# Designing an antibody against a gp53-like domain

The starting design is an antibody Fv that sits across several strands and loops of a gp53-like domain-containing protein from Pectobacterium parmentieri.

Target sequence: MIIQWGVSKEGNNVFPIQFPAQCFSLTATLKRTSSPWDGSVTAAYIISKSEFYVGVGTPNSDPIYWLAIGN

Starting design: VH: EVQLVESGGGLVQPGGSLRLSCVASGFNVGYYKMNWVRQAPGKGLEWLSYIHPFAGFKYYADSVKGRFTISRDNAKNSMYLQMNSLRAEDTAVYYCVRDSPTYVFGQNWNTFGSWGQGTLVTVSS VL: DIVMTQSPLSLPVTPGEPASISCRSSQSLLSLGLNDLDWYLQKPGQSPQLLIYLASYRASGVPDRFSGSGSGTDFTLKISRVEAEDVGVYYCMQARALYTFGQGTRLEIK

Computed backbone of the complex, before any changes:
Amino acid sequence: MIIQWGVSKEGNNVFPIQFPAQCFSLTATLKRTSSPWDGSVTAAYIISKSEFYVGVGTPNSDPIYWLAIGN
Amino acid sequence: EVQLVESGGGLVQPGGSLRLSCVASGFNVGYYKMNWVRQAPGKGLEWLSYIHPFAGFKYYADSVKGRFTISRDNAKNSMYLQMNSLRAEDTAVYYCVRDSPTYVFGQNWNTFGSWGQGTLVTVSS
Amino acid sequence: DIVMTQSPLSLPVTPGEPASISCRSSQSLLSLGLNDLDWYLQKPGQSPQLLIYLASYRASGVPDRFSGSGSGTDFTLKISRVEAEDVGVYYCMQARALYTFGQGTRLEIK
């Protein structure tokens, strides 16, 4: 079992280490430094064993903390 | 290999409409943030719009907001720009651009690493 | 909006001589400890291509005569020895908050 984590801006991402088989779970939390009540959500999508996407429903330059688990 | 091919440019009258297409190959257009960037003749580059992968959140530059609509068709691996209420200042070469991720010191960054060849739109009486 | 200002806008150079292009932003481009600034070259008749990202990292295949430097609001692209193939328009772009290009610097052989 491999656990990877980091900080990114919203966008397409590459895992620091490609999972040998697959990514099982990906979580992401936006560090909101401005008003958070505009209805925006943070979304995280696994693309492959080497890539993922994190995004926000409105343009946002705040950091996104992410954690991925796989094998 | 990543390739982007724009089409649909041409001559149109002011107030008219035009739809641009961008056909992607070498990657799945639904998995990447995609952009439109334009360049008026003899002028600099201007970012216009992006569409997020998957859920497809969209955003527009103020210069085109309300007149242009970005969209995607994953089955055709294509992105589109619907341009309405065209003006002379919309005359430009329009580029399709994919965000390209890179990893530097524990953080991900994106560049405009893949550009199409551009398609010319001329808005003239 | 972050405004990007390049100078000079026109840069005639003699082959073999160095060239320097300045880019200034209206706000700091520092994000997560790195400067979110790219340089693009548009050769005549071609689409733009990435040269430098994060102010100082060369893109794959870019010759080492190209270098980027600067931090915060002031950035510089240098070409140590200009070659004929370097002609074109150079753009800086900020990606700190959406995307804004500089006006472009046209490099020409005189």

Numbering is sequential along each chain. The heavy-chain loops CDR-H1 and CDR-H3 converge on target N12, while CDR-H2 covers target Y45, I47 and Y53. Light-chain D36 forms a salt bridge with target K9. All structures and outcomes here are computed predictions and may not reflect real binding.

## 1. Heavy-chain N110→T

This CDR-H3 substitution leaves predicted affinity about the same. Asparagine hydrogen-bonds to the backbone of target N12, whereas threonine rests against target G11, apparently an even trade. The starting design is kept.

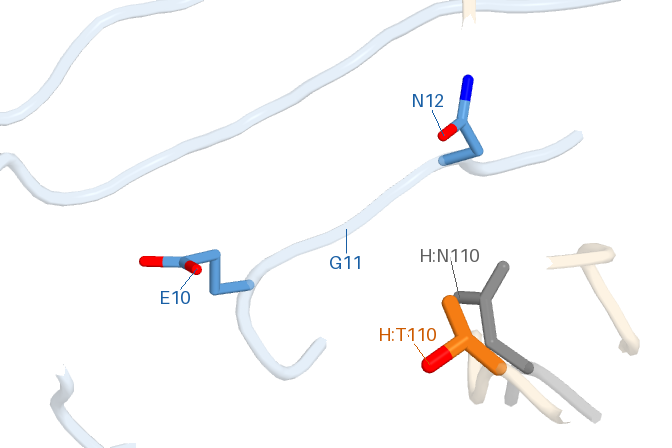
Heavy-chain N110→T beside target E10, G11 and N12, with the old side chain gray, the new one orange and target residues blue. Here and below, any dashes link polar atoms that lie close in one sampled model; the text goes by what most predictions agree on, which may be fewer bonds.

## 2. Heavy-chain K33→E and H52→Q

The pair is predicted to bind about as well as the starting design and is not kept. In CDR-H1, E33 gains a hydrogen bond to target Y53 but brings negative charge near target E10. In CDR-H2, Q52 gives up histidine's contacts with Y53 and bonds to the backbone of target V56. Gains and losses may cancel.

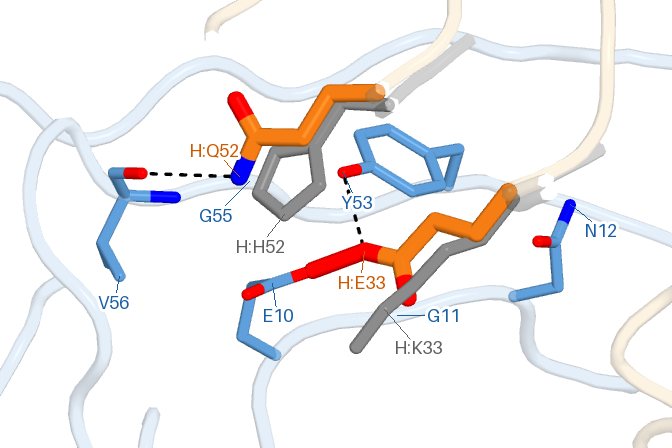
Heavy-chain K33→E and H52→Q near target E10, N12, Y53 and V56.

## 3. Heavy-chain H52→Q and Q107→K

Predicted affinity increases, making this the best design so far. Q52 again reaches the backbone of target V56, while bonding to E10 and lying against Y53. Position 107, in CDR-H3, only grazes target V7 before and after. The new backbone bond is a plausible cause, but neither substitution is tested alone. Both carry forward.

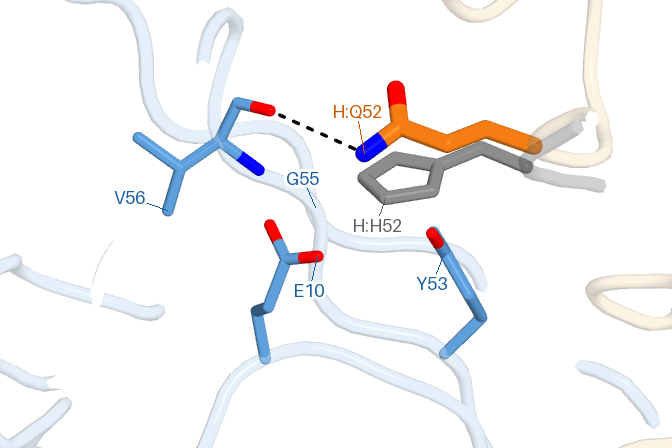
Heavy-chain H52→Q among target E10, Y53, G55 and V56.

## 4. Light-chain R96→K

Predicted affinity hardly changes. Lysine preserves the positive charge in CDR-L3 but loses arginine's hydrogen bond to target S61, suggesting that this bond contributes little. R96 stays.

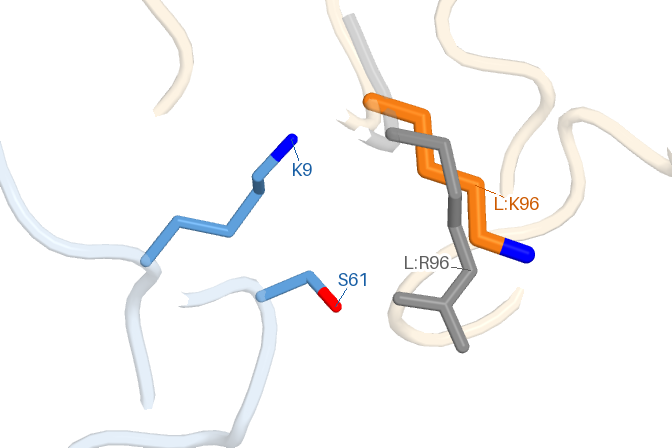
Light-chain R96→K beside target K9 and S61.

## 5. Heavy-chain Y103→L

This variant is predicted to bind more tightly and becomes the best design so far. The CDR-H3 tyrosine rests on target P16, while the smaller leucine only brushes V14, F15 and P16. Leucine suits such nonpolar neighbors, but the contacts do not explain the gain.

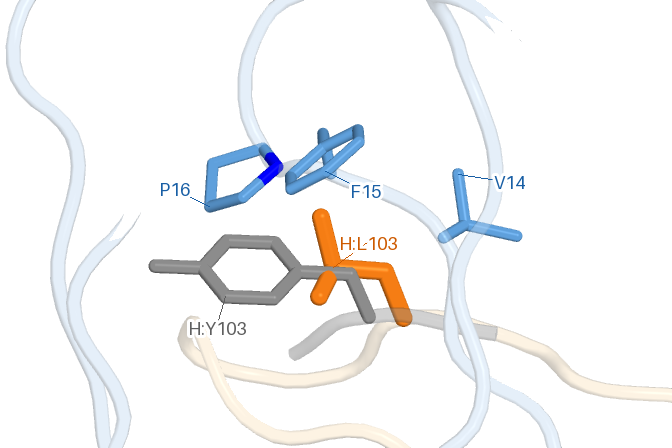
Heavy-chain Y103→L beside target V14, F15 and P16.

## 6. Heavy-chain F57→Y and L103→N

Predicted affinity is much lower, and both substitutions are dropped. Either ring at CDR-H2 position 57 lies against target G57, while N103 keeps only a glancing contact with target V14. A polar amide may suit that nonpolar patch poorly, although this variant cannot separate the two effects.

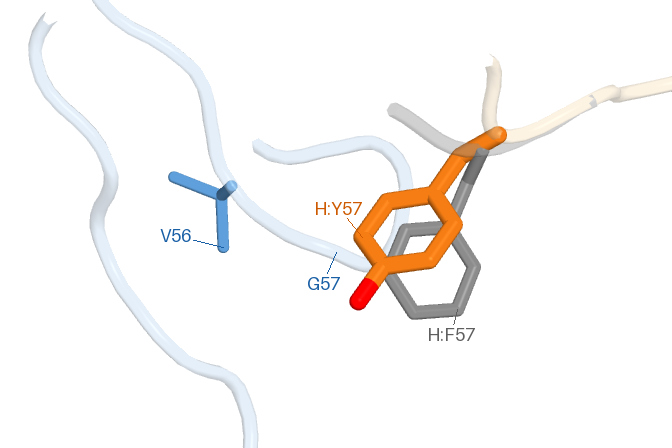
Heavy-chain F57→Y beside target V56 and G57.

## 7. Heavy-chain Q52→I

With isoleucine, the antibody is predicted to bind worse. This side chain cannot hydrogen-bond to the backbone of target V56 and scarcely meets Y53. Either loss could account for the decline, and Q52 stays.

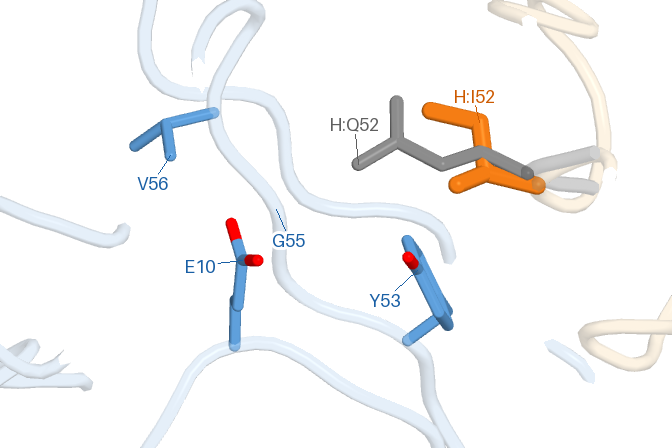
Heavy-chain Q52→I among target E10, Y53, G55 and V56.

## 8. Heavy-chain F54→I and light-chain L32→R

Predicted affinity decreases sharply, so neither is kept. In CDR-H2, I54 still meets target Y45 but loses phenylalanine's contact with I47. In CDR-L1, R32 adds a hydrogen bond to the backbone of target V7, yet places positive charge beside K9. Lost hydrophobic contact, charge repulsion or both may be responsible.

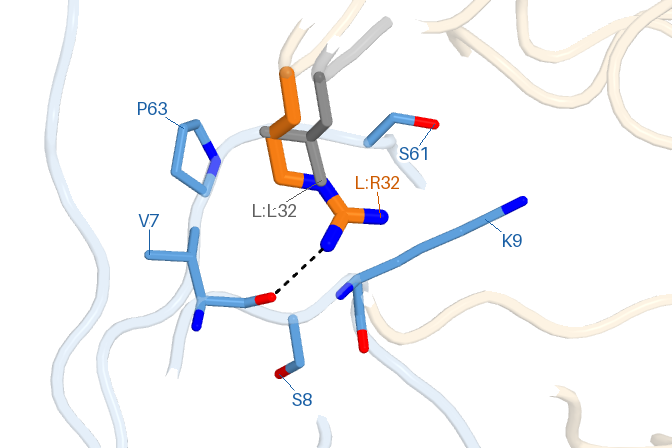
Light-chain L32→R near target V7, S8, K9 and P63.

## 9. Heavy-chain Y32→L

This CDR-H1 variant is predicted to bind more weakly. Leucine preserves contact with target N12 but lacks the hydroxyl that bonds to target E51. That bond probably matters, and tyrosine is retained.

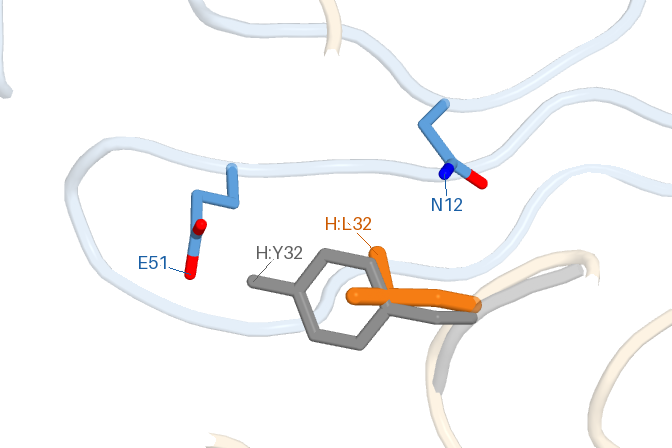
Heavy-chain Y32→L beside target N12 and E51.

## 10. Heavy-chain P101→L

Predicted affinity is far lower, so proline stays. Leucine touches the same target residues, N12, N13 and V14, but backbone hydrogen bonds disappear between heavy-chain K33 and target N12, and between light-chain A95 and target K9. The bulkier, less constrained residue may disturb how CDR-H3 and its neighbors sit.

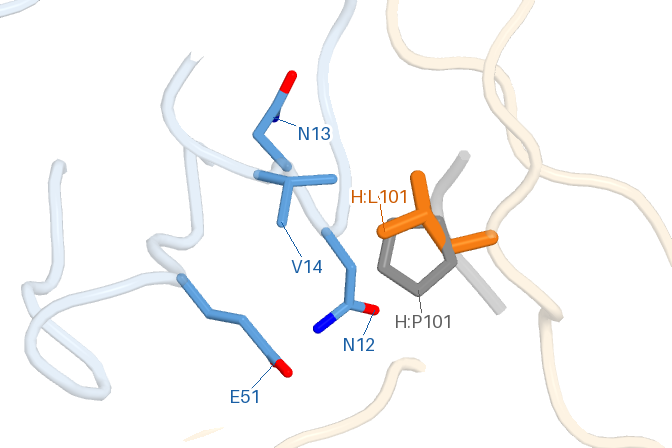
Heavy-chain P101→L near target N12, N13, V14 and E51.

## 11. Heavy-chain P101→G

The glycine variant is also predicted to bind much worse and is discarded. Without proline's ring, contact with target N12 through V14 nearly vanishes. Since both a larger and a smaller residue fare badly, proline probably supplies a close fit as well as a rigid backbone.

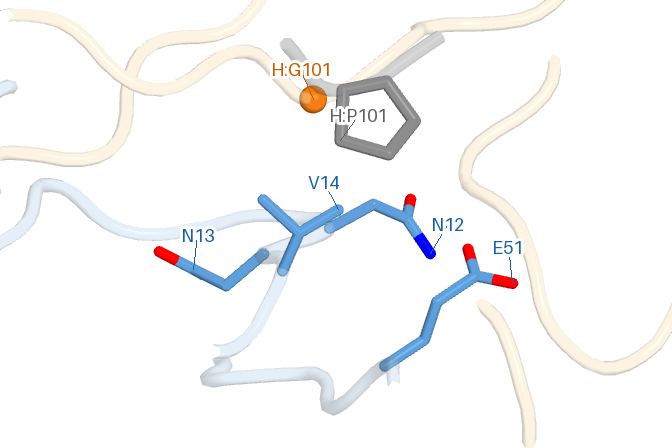
Heavy-chain P101→G near target N12, N13, V14 and E51.

## 12. Heavy-chain N108→L

Predicted affinity decreases greatly. This CDR-H3 asparagine hydrogen-bonds to target N13 and the backbone of V14. Leucine covers the same stretch but makes neither bond, and the two backbone bonds lost in variant 10 disappear again. Nonpolar contact seems a poor replacement for the amide, so N108 remains.

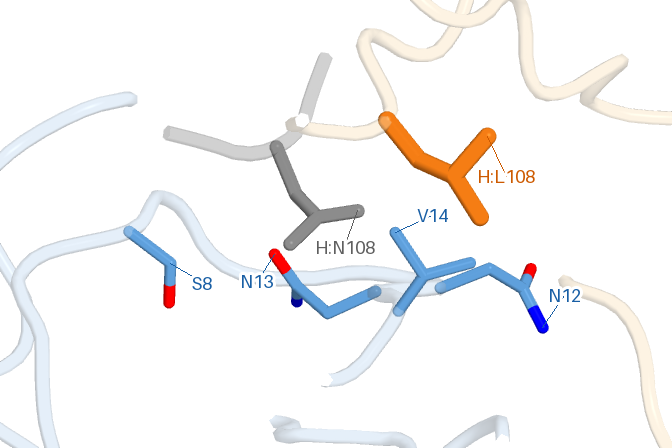
Heavy-chain N108→L among target S8, N12, N13 and V14.

## 13. Heavy-chain Q52→N

The shorter amide is predicted to bind much more weakly. Asparagine forms hydrogen bonds to target E10 and Y53 but misses the backbone of V56, as isoleucine does. Reaching that backbone may matter more than adding bonds nearby. Glutamine is kept.

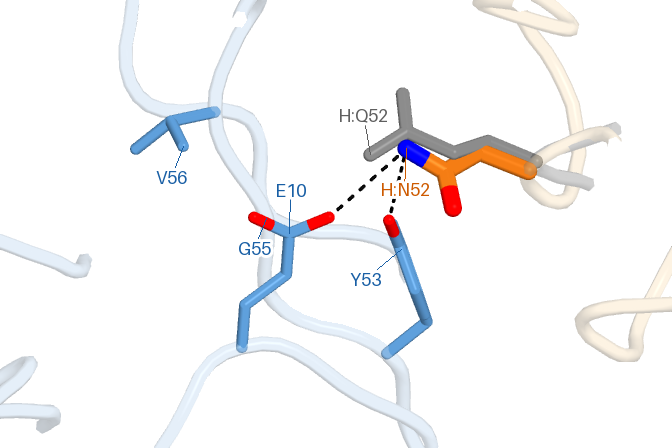
Heavy-chain Q52→N among target E10, Y53, G55 and V56.

## 14. Heavy-chain Y59→I

Predicted affinity is lower with this CDR-H2 substitution, and Y59 stays. Both side chains touch target P59, so no lost partner explains the result. A flat aromatic ring often stacks well on proline, which branched isoleucine may not reproduce.

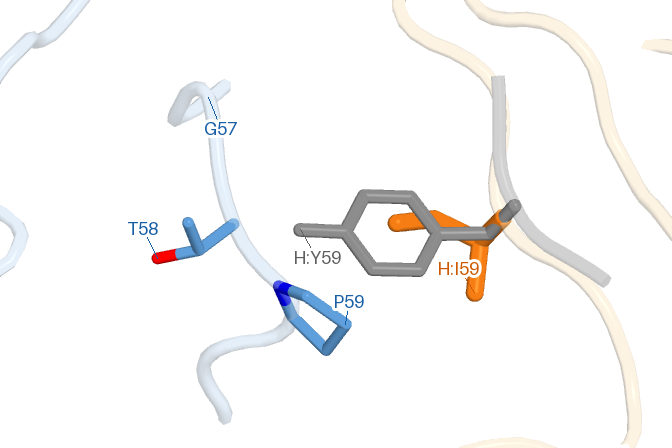
Heavy-chain Y59→I beside target G57, T58 and P59.

## 15. Heavy-chain W109→F

This CDR-H3 variant is predicted to bind better and becomes the best design so far. Both rings lie against target K9, where an aromatic face can complement lysine's hydrocarbon stem and positive charge. The smaller ring may fit more comfortably, though the contacts reveal no clear difference.

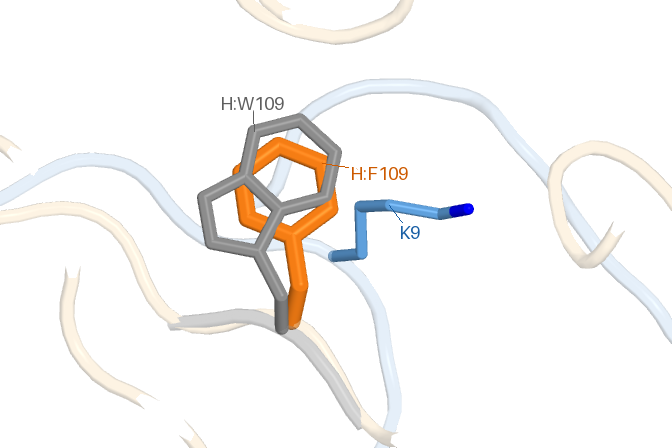
Heavy-chain W109→F beside target K9.

## 16. Heavy-chain F57→Y

Predicted affinity is essentially unchanged, and F57 stays. Either ring rests on target G57, and the hydroxyl adds no contact. This points to heavy-chain L103→N as the likelier cause of the drop in variant 6, although the background now differs at heavy-chain position 109.

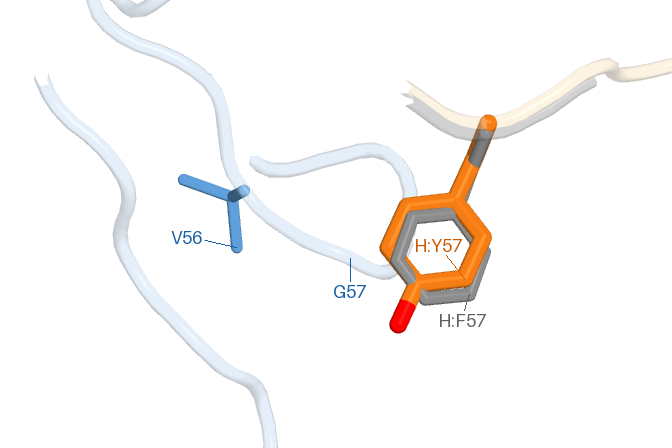
Heavy-chain F57→Y beside target V56 and G57.

## 17. Light-chain R96→Y

The variant is predicted to bind about as well as the best design so far, which is retained. Position 96 now makes a backbone hydrogen bond to target K9 with either residue. Tyrosine adds contact with target S61 to no evident benefit, so the side chain appears to matter little.

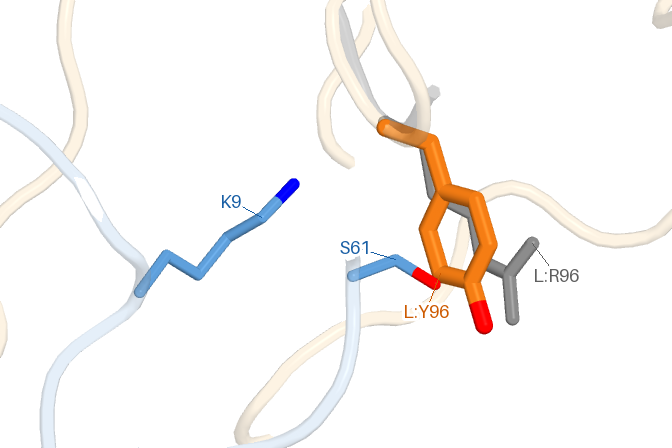
Light-chain R96→Y beside target K9 and S61.

## 18. Heavy-chain V29→I and K33→E

Predicted affinity decreases, and this CDR-H1 pair is dropped. Neither residue at position 29 makes lasting contact with the target. E33 again bonds to target Y53 while sitting near the like charge of E10. Repulsion would fit both this loss and an offset gain in variant 2, but K33→E is never tested alone.

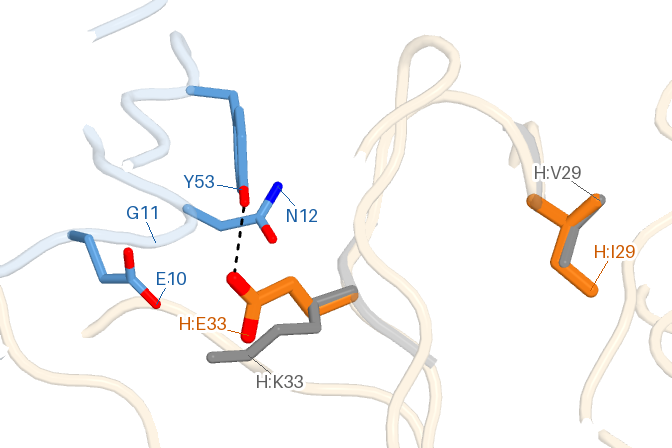
Heavy-chain V29→I and K33→E, shown with target E10, G11, N12 and Y53.

## The final design and what the target wants

The best design overall is variant 15, carrying heavy-chain H52→Q, Y103→L, Q107→K and W109→F. Its predicted affinity is much higher than that of the starting design, and its interface is modelled with confidence.

Final design: VH: EVQLVESGGGLVQPGGSLRLSCVASGFNVGYYKMNWVRQAPGKGLEWLSYIQPFAGFKYYADSVKGRFTISRDNAKNSMYLQMNSLRAEDTAVYYCVRDSPTLVFGKNFNTFGSWGQGTLVTVSS VL: DIVMTQSPLSLPVTPGEPASISCRSSQSLLSLGLNDLDWYLQKPGQSPQLLIYLASYRASGVPDRFSGSGSGTDFTLKISRVEAEDVGVYYCMQARALYTFGQGTRLEIK

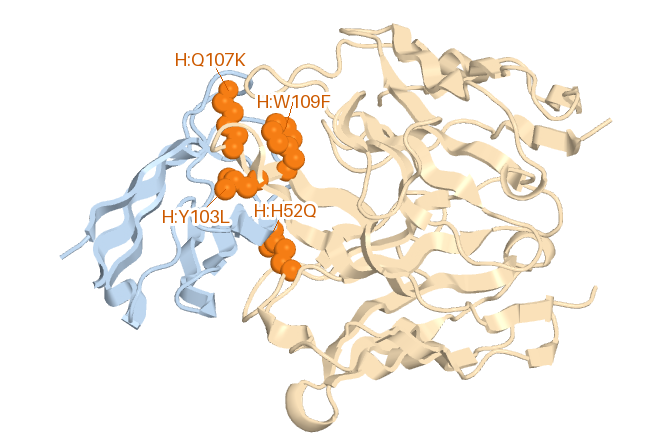
The final complex, with the target pale blue, the antibody pale orange and side chains that differ from the start as orange spheres.

Along target N12 through V14, the predictions favor rigid heavy-chain P101 and the hydrogen-bonding amide of heavy-chain N108. Beside them, leucine is preferred at heavy-chain 103, which rests on target P16 in the final model. Heavy-chain 52 does best with a polar side chain long enough to reach the backbone of target V56.

Aromatic rings are favored at heavy-chain Y32, bonding to target E51, and heavy-chain Y59, against target P59. Target K9 is held by heavy-chain F109, preferred over tryptophan, and by light-chain D36, which is never varied. Heavy-chain 57 and 110 and light-chain 96 tolerate the replacements tried.

The predictions argue against replacing heavy-chain P101, removing the amide at heavy-chain 108, or making heavy-chain 52 shorter or nonpolar. Paired substitutions suggest, less firmly, keeping heavy-chain F54 and avoiding a small polar residue at heavy-chain 103, negative charge beside target E10 and positive charge at light-chain 32.